Student: A loop histidine, just ahead of a helical tryptophan, marks this site on TrmO, the tRNA (N6-threonylcarbamoyladenosine(37)-N6)-methyltransferase of a Chloroflexota bacterium.

The target sequence is: MEFNLSPIGVVKNGIQGRHRGDHWKAVISDIVIHADLEDALDAIGGFSHIIVLCWLHEISDSERAVMKVHPKGNEELPLVGVLASRSPARPNPISVTTVKLLRRDRNVLKVQGLDAVDGTPVLDIKPHIPHYDSPPQATTPDWVAKD

The starting design, a 72-residue minibinder, is: GYTEEEAEEILEEFEELVEELEELLEEDDDDDYEFLYGQAKYILKQFLEDPDDDVYVEELAIFRDYLREYLQ

Predicted starting complex, target first:
Amino acid sequence: MEFNLSPIGVVKNGIQGRHRGDHWKAVISDIVIHADLEDALDAIGGFSHIIVLCWLHEISDSERAVMKVHPKGNEELPLVGVLASRSPARPNPISVTTVKLLRRDRNVLKVQGLDAVDGTPVLDIKPHIPHYDSPPQATTPDWVAKD
Amino acid sequence: GYTEEEAEEILEEFEELVEELEELLEEDDDDDYEFLYGQAKYILKQFLEDPDDDVYVEELAIFRDYLREYLQ
């Protein structure tokens, strides 16, 4: 089965090019939602955090064929299946990022912590709801950083 | 909100940090400097287009605090 997705908006933040690092936590971005979807944002301002799904459009076809990675590109960590990682080099480069919602102005959401470059298509937004999104008893393997 | 004096102090410090990043970039193609400079210029541009909006002053303050800690 094949299906098509249309972006609902675009990221604007003045950051060009891919960057691996911790500075993304400080980045302030605008998510410009298509004007015809503005009403779909009603009440979103009541959430301190939202989940942003982006299509990582700069990931190449060869990167989409990757099956295994060293987490964070660190060869001292074990080689794991790409689906057991958050690597953008994966079959469908969809990012999932929980970000702080700073404010809404009509069809524009201002957020902090979105790990996406300027021009990145936004596929979807969901409110962050802790009891749905963060199981309190979850565990991870030792090779996952604890931050 | 911010008083006019508070906003001016935040803007002045922010612009000084942007100038510092600009000087660092002239001497070094560091990816972190380029990244932070792009973000800083974006935030500053939005403020300059609507300087009376407290939200833009808040955004300057947030990113200024990050830059100040990073560059010290």

How do they meet?

Tutor: All structures and outcomes here are computational estimates, with no measurement behind them. That histidine, target H23, touches binder D32, F35, L36, Y66 and Y70. The binder's second helix also runs past target I15, I28 and D30, while its third reaches target R103 and K110. Each candidate edits the best binder so far, the incumbent, and is compared with it.

Student: What happens with F35->G and Y66->W? F35 lies against target I15, H19, H23, W24 and V27, while Y66 hydrogen-bonds to H23 and touches A26.

Tutor: The pair is predicted to be harmful. W66 still meets target H23 and A26 without the hydrogen bond, and G35 only grazes I15 and H19. Lost packing is a plausible cause, though neither edit is isolated.

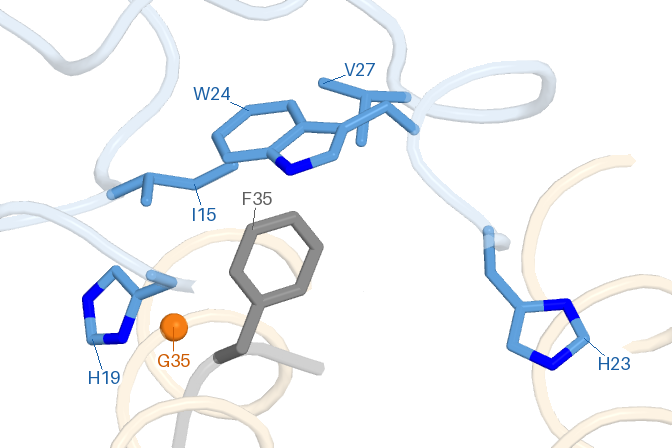
F35->G is shown near target I15, H19 and W24, with the old side chain gray, the new residue orange and the target's residues blue. Each close-up shows one of several predicted models, with close polar atoms joined by dashes; a bond that most other predictions lack is treated as absent in the text.

Student: And F35->I alone, in that same patch?

Tutor: It is a poorer predicted binder. I35 keeps target H19 and W24 but loses I15, H23 and V27. Binder D31 and E34 pick up target H19, apparently without making up for the missing ring.

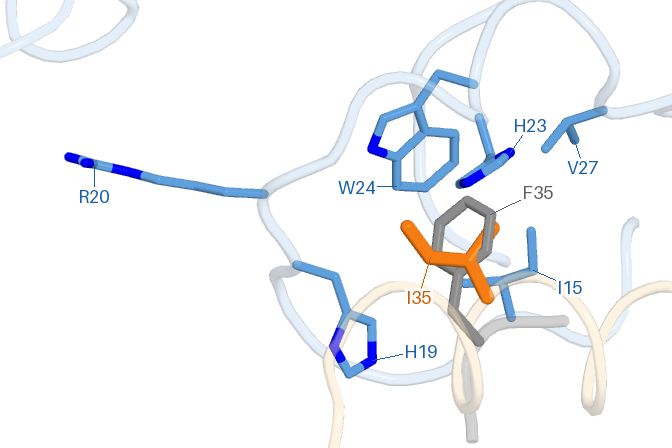
F35->I is shown among target I15, H19, H23, W24 and V27.

Student: What about F35->W there, with E59->K? E59 touches target I28 and forms a salt bridge with K110.

Tutor: This candidate is far less likely to bind, by the model, and has no reliable placement. Tryptophan might crowd the patch, or lysine might repel target K110.

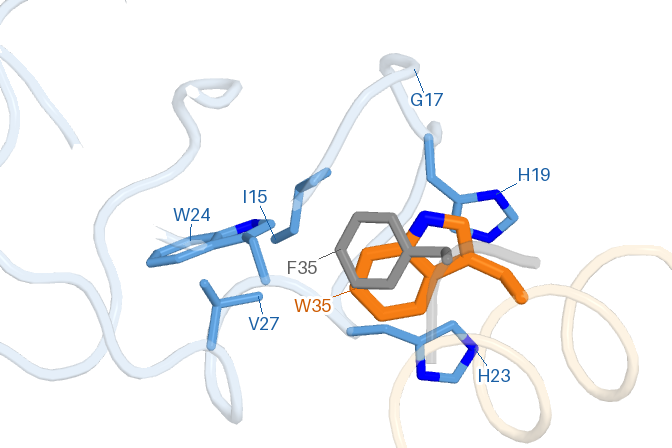
F35->W is shown near target I15, H19, H23 and W24.

Student: L36 and Y66 both touch target H23. How do L36->A and Y66->Q fare?

Tutor: The modelled interface deteriorates. Both new residues meet target W24, and Q66 hydrogen-bonds to the backbone of K25 and A26. Binder D32 and F35 also stop resting on target H23, suggesting that the new bonds cannot offset a looser hold on that histidine.

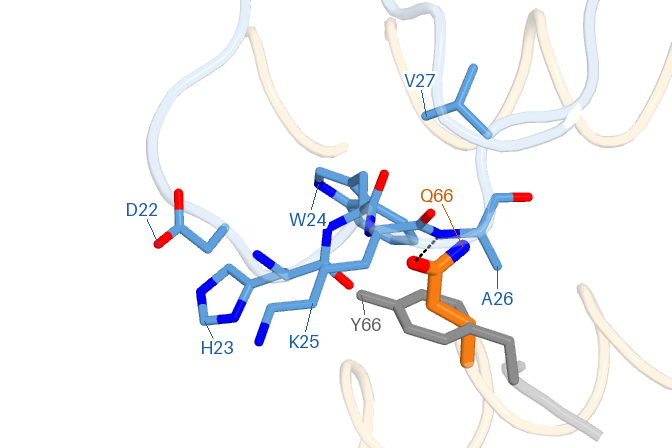
Y66->Q is shown beside target H23, W24, K25 and A26.

Student: Take D53->N with Y70->A. D53 pairs with the charge of target R103, and Y70 leans on H23.

Tutor: Together they are predicted to be harmless, but bring no gain, so the incumbent stays. N53 has no lasting contact and A70 hardly reaches target H23, so both original contacts look dispensable.

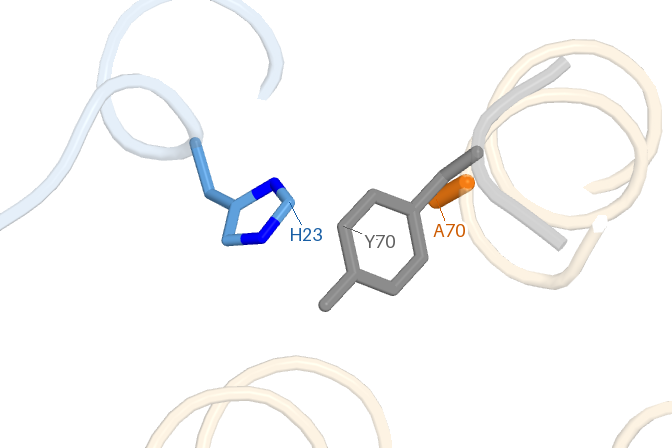
Y70->A is shown beside target H23.

Student: What does L36->A do by itself, where leucine meets target H23?

Tutor: It makes a poorer predicted binder. A36 has no stable contact, although binder Y56 now reaches target K110 and binder I62 reaches target Q112. Alanine is probably too short to engage the histidine.

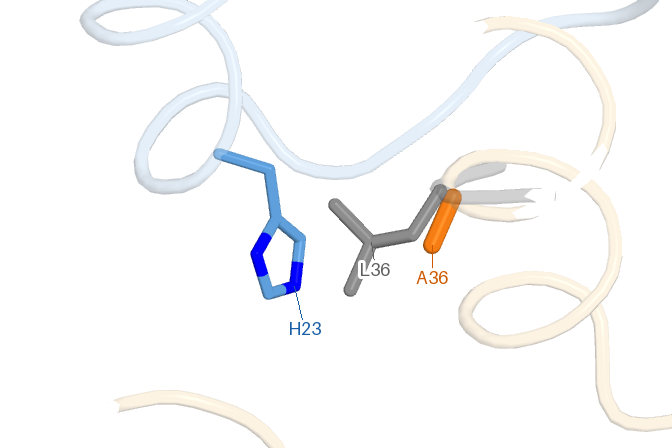
L36->A is shown next to target H23.

Student: Consider Y42->E with I62->Q. Y42 covers target K12, N13 and G14, hydrogen-bonding to the K12 backbone and D30; I62 touches target I28.

Tutor: Binding becomes much less likely, by the model, and no dependable arrangement emerges. Glutamate near target D30 could be repelled, and both edits remove nonpolar surface, so either could be responsible.

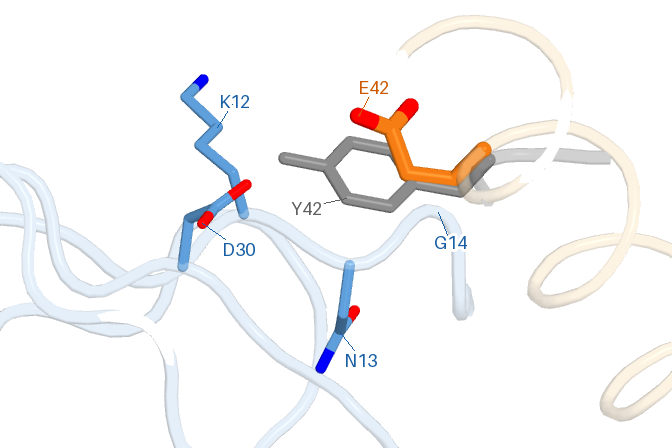
Y42->E is shown near target K12, N13, G14 and D30, with the variant laid onto the earlier design's pose.

Student: Q46 hydrogen-bonds to target D30 and K110. What comes of Q46->Y?

Tutor: The edit is predicted to be harmful. Y46 merely brushes target D30, and both bonds disappear. Glutamine's amide can donate to an acid while accepting from a lysine, a geometry the bulky ring presumably cannot match.

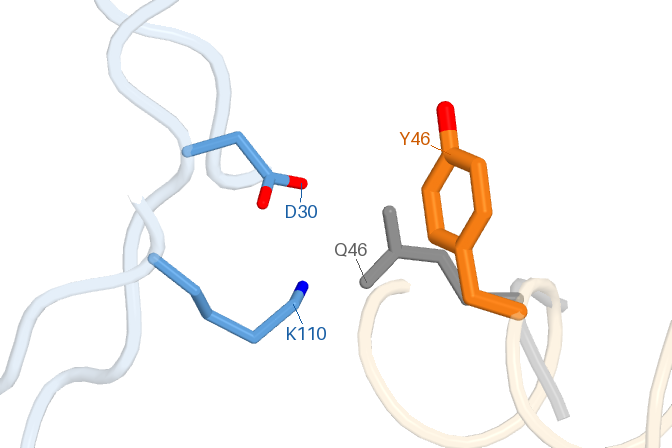
Q46->Y is shown with target D30 and K110.

Student: How about Q39->L with Y66->N? Q39 touches target I15, V27 and I28 and bonds to the I28 backbone; Y66 meets H23 and A26.

Tutor: The modelled interface deteriorates sharply, and the binder shifts. L39 contacts target I15, H23 and V27, while N66 just skims D22. Leucine's side chain cannot make the backbone bond, which may remove an anchor, though the other edit could matter too.

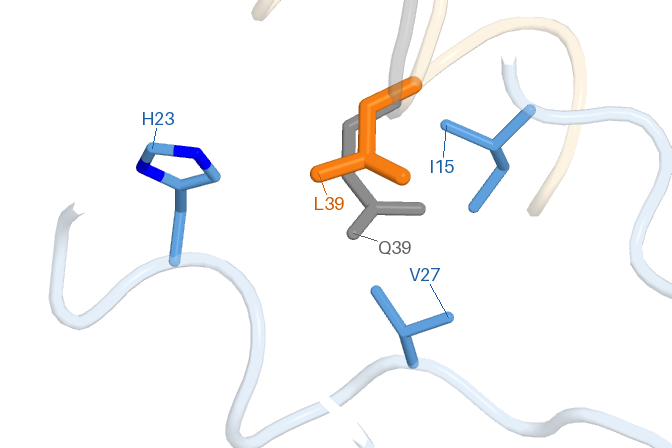
Q39->L is shown near target I15, H23 and V27, with the old binder laid onto the new pose.

Student: And Q39->N, shortening the side chain that bonds to target I28?

Tutor: That is a better predicted binder, and it becomes the incumbent. N39 hydrogen-bonds to the backbones of both target N13 and I28 while still touching I15 and V27. The shorter amide seems well spaced to link those two stretches of chain.

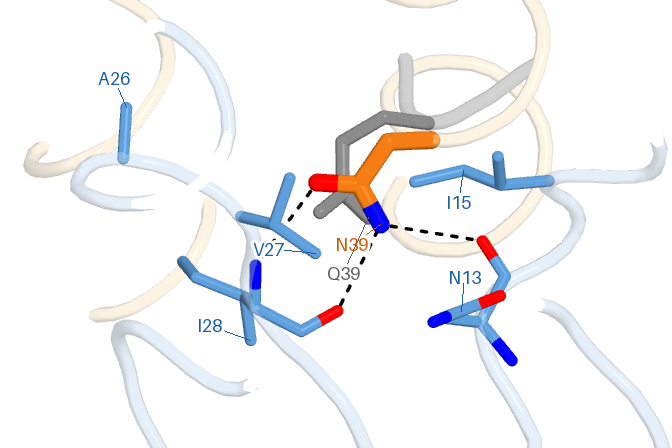
Q39->N is shown among target N13, I15, V27 and I28.

Student: On that background, what of F35->I with F47->Y? F35 still covers the patch around target W24, and F47 has no persistent target contact.

Tutor: The modelled interface improves, and both edits carry forward. I35 touches target H19 and W24, while Y47 still lacks a steady partner. Binder D31 gains hydrogen bonds to target H19 and the R20 backbone as binder D32 loses its H19 bond. Since F35->I alone is unfavorable in the starting design, the difference may come from N39 or Y47; the contacts do not settle it.

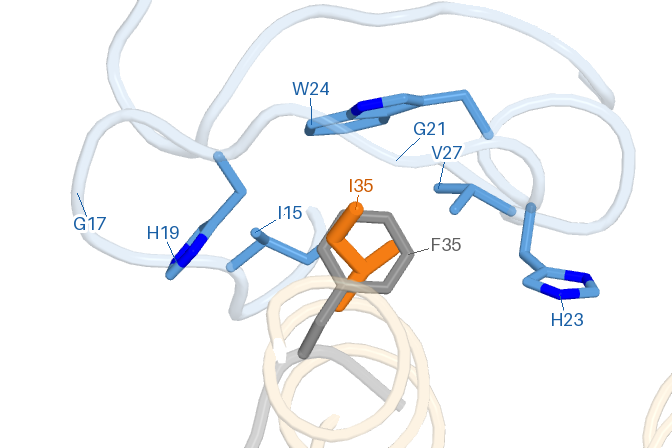
F35->I is shown near target I15, H19, G21 and W24.

Student: What about E59->D with Y66->E? E59 now forms salt bridges with target R103 and K110, and Y66 still bonds to H23 and touches A26.

Tutor: The pair is predicted to be helpful and joins the incumbent. D59 keeps both bridges, E66 touches only target A26, and binder I35 gains target I15. A shorter acid may hold the bridges with less loss of freedom, but neither edit can be credited separately.

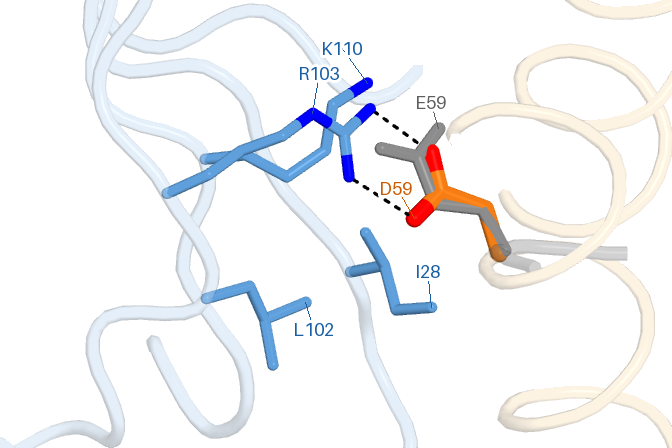
E59->D is shown with target I28, L102, R103 and K110.

Student: Suppose D31->Y comes with G38->N. D31 bonds to the backbone of target R20, and G38 scarcely reaches N13, G14 and I15.

Tutor: Predicted binding is about the same, and the incumbent stands. Y31 bonds to and lies against target R20, and N38 meets I15. Binder E34 and I35 lose target H19, perhaps cancelling those gains.

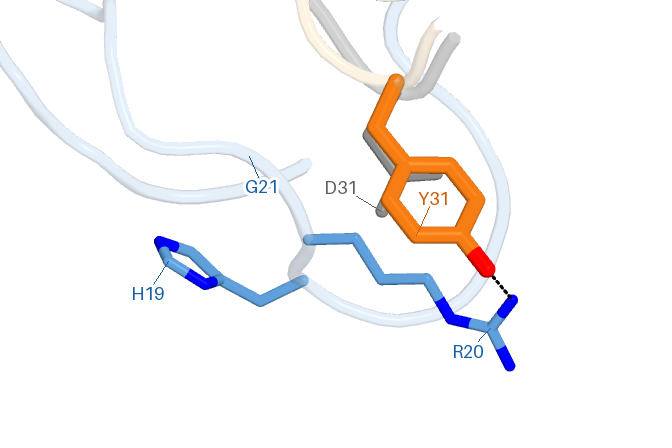
D31->Y is shown beside target H19, R20 and G21.

Student: D59 bridges target R103 and K110, and E66 rests on A26. What follows from D59->M and E66->L?

Tutor: The result is a far poorer predicted binder. M59 touches target I28 and K110, and L66 touches A26 and Q112, but position 59 loses its salt bridges. Nonpolar contact seems a weak substitute for the acids, even with binder D53 now pairing with target R103. Each edit's share is unknown.

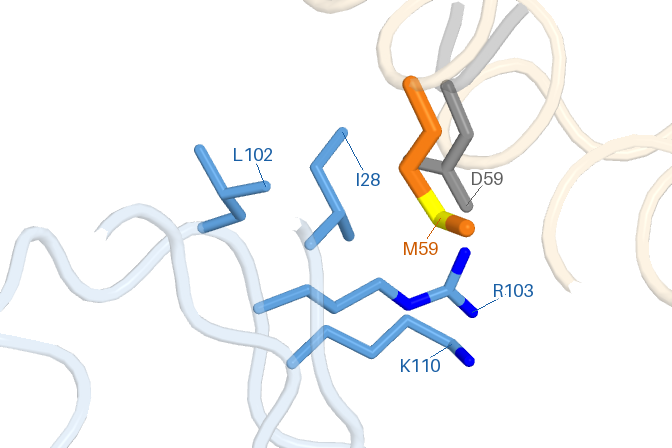
D59->M is shown near target I28, L102, R103 and K110.

Student: And D32->N with L36->N? D32 touches target G21 and H23 and bonds to the D22 and H23 backbones; L36 leans on H23.

Tutor: The modelled interface holds level, so neither is adopted. N32 keeps those contacts and adds a bond to target D22, while N36 bonds to the H23 backbone. A polar contact can apparently stand in for leucine's packing here.

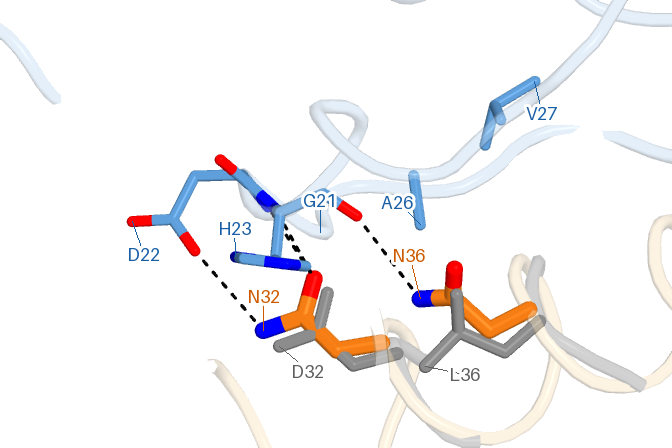
D32->N and L36->N are shown with target G21, D22 and H23.

Student: How does L36->D do with V55->I? The old residues touch target H23 and R103, respectively.

Tutor: This combination is predicted to be very harmful. I55 keeps target R103, but D36 only grazes H19 and H23. Binder D31 and D32 lose their backbone bonds to target R20 and D22. An added negative charge may unsettle the fit to this loop, though V55->I cannot be excluded.

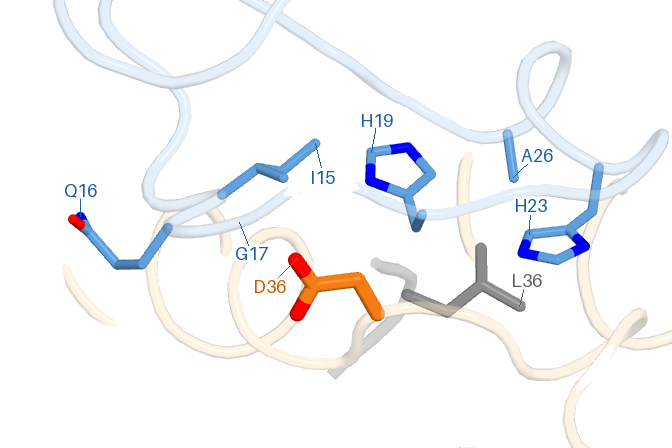
L36->D is shown near target I15, H19, H23 and A26.

Student: What about L36->F, again at target H23, with F63->M, where the ring touches target A26?

Tutor: The candidate is about as likely to bind, by the model, and the incumbent remains. F36 reaches target H23 and A26, whereas M63 makes only glancing contact with A26 and I28. The gain and loss may balance.

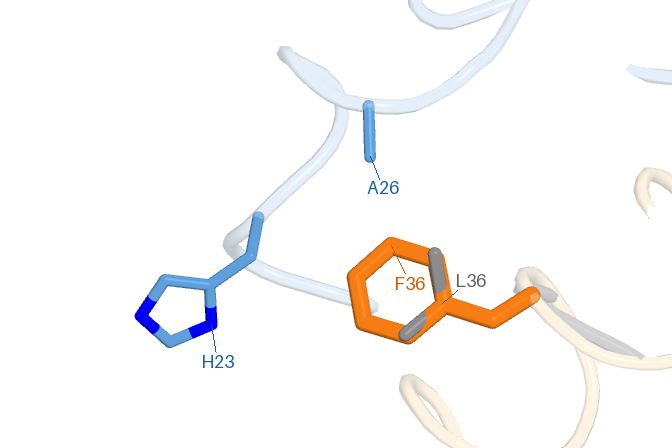
L36->F is shown beside target H23 and A26.

Student: Y70 sits against target H23. What does Y70->R do?

Tutor: It is predicted to be harmless, with no advantage, and is not kept. R70 touches target H23 and A26, and binder E66 gains a bond to target Q112. Position 70 appears tolerant, consistent with the alanine variant.

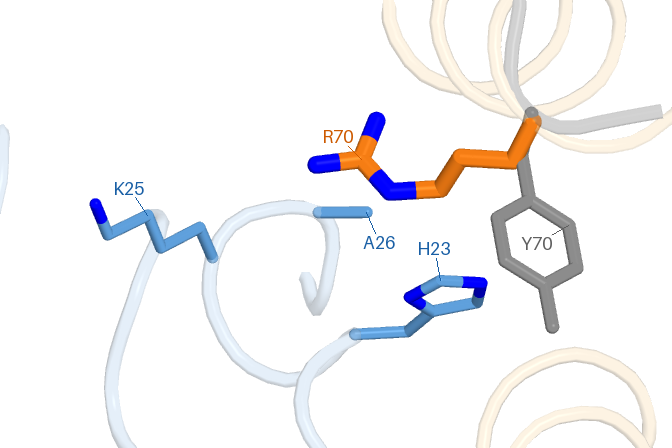
Y70->R is shown with target H23, K25 and A26.

Student: Which design is best overall?

Tutor: The incumbent carrying F35->I, Q39->N, F47->Y, E59->D and Y66->E is a far better predicted binder than the start, with a confidently modelled interface.

Its sequence is: GYTEEEAEEILEEFEELVEELEELLEEDDDDDYEILYGNAKYILKQYLEDPDDDVYVEDLAIFRDELREYLQ

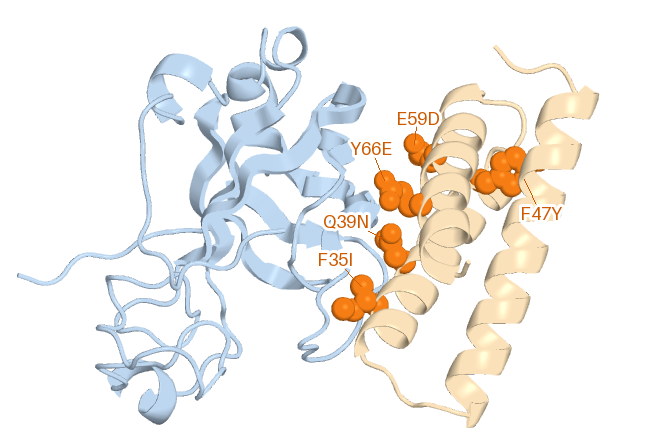
The whole final complex is shown with the target pale blue, the binder pale orange and side chains that differ from the start as orange spheres.

Student: So what does this target want from a binder?

Tutor: The predictions most clearly favor a short amide at binder position 39, linking the target's N13 and I28 backbones. They prefer glutamine to tyrosine at 46, between target D30 and K110, and a residue at 36 that engages H23: leucine or, in paired edits, asparagine or phenylalanine. Position 35 suits a hydrophobic side chain against target H19 and W24, with isoleucine favored only in the company of binder N39 and Y47.

Paired edits also suggest keeping tyrosine at 42, over target K12 to G14, and an acid at 59, facing R103 and K110. Neither 66 nor 70 appears to need an aromatic ring. The predictions argue against alanine at 36 and, less certainly because other edits accompany them, against glycine or tryptophan at 35, an acid at 36 or 42, leucine at 39, and lysine or methionine at 59.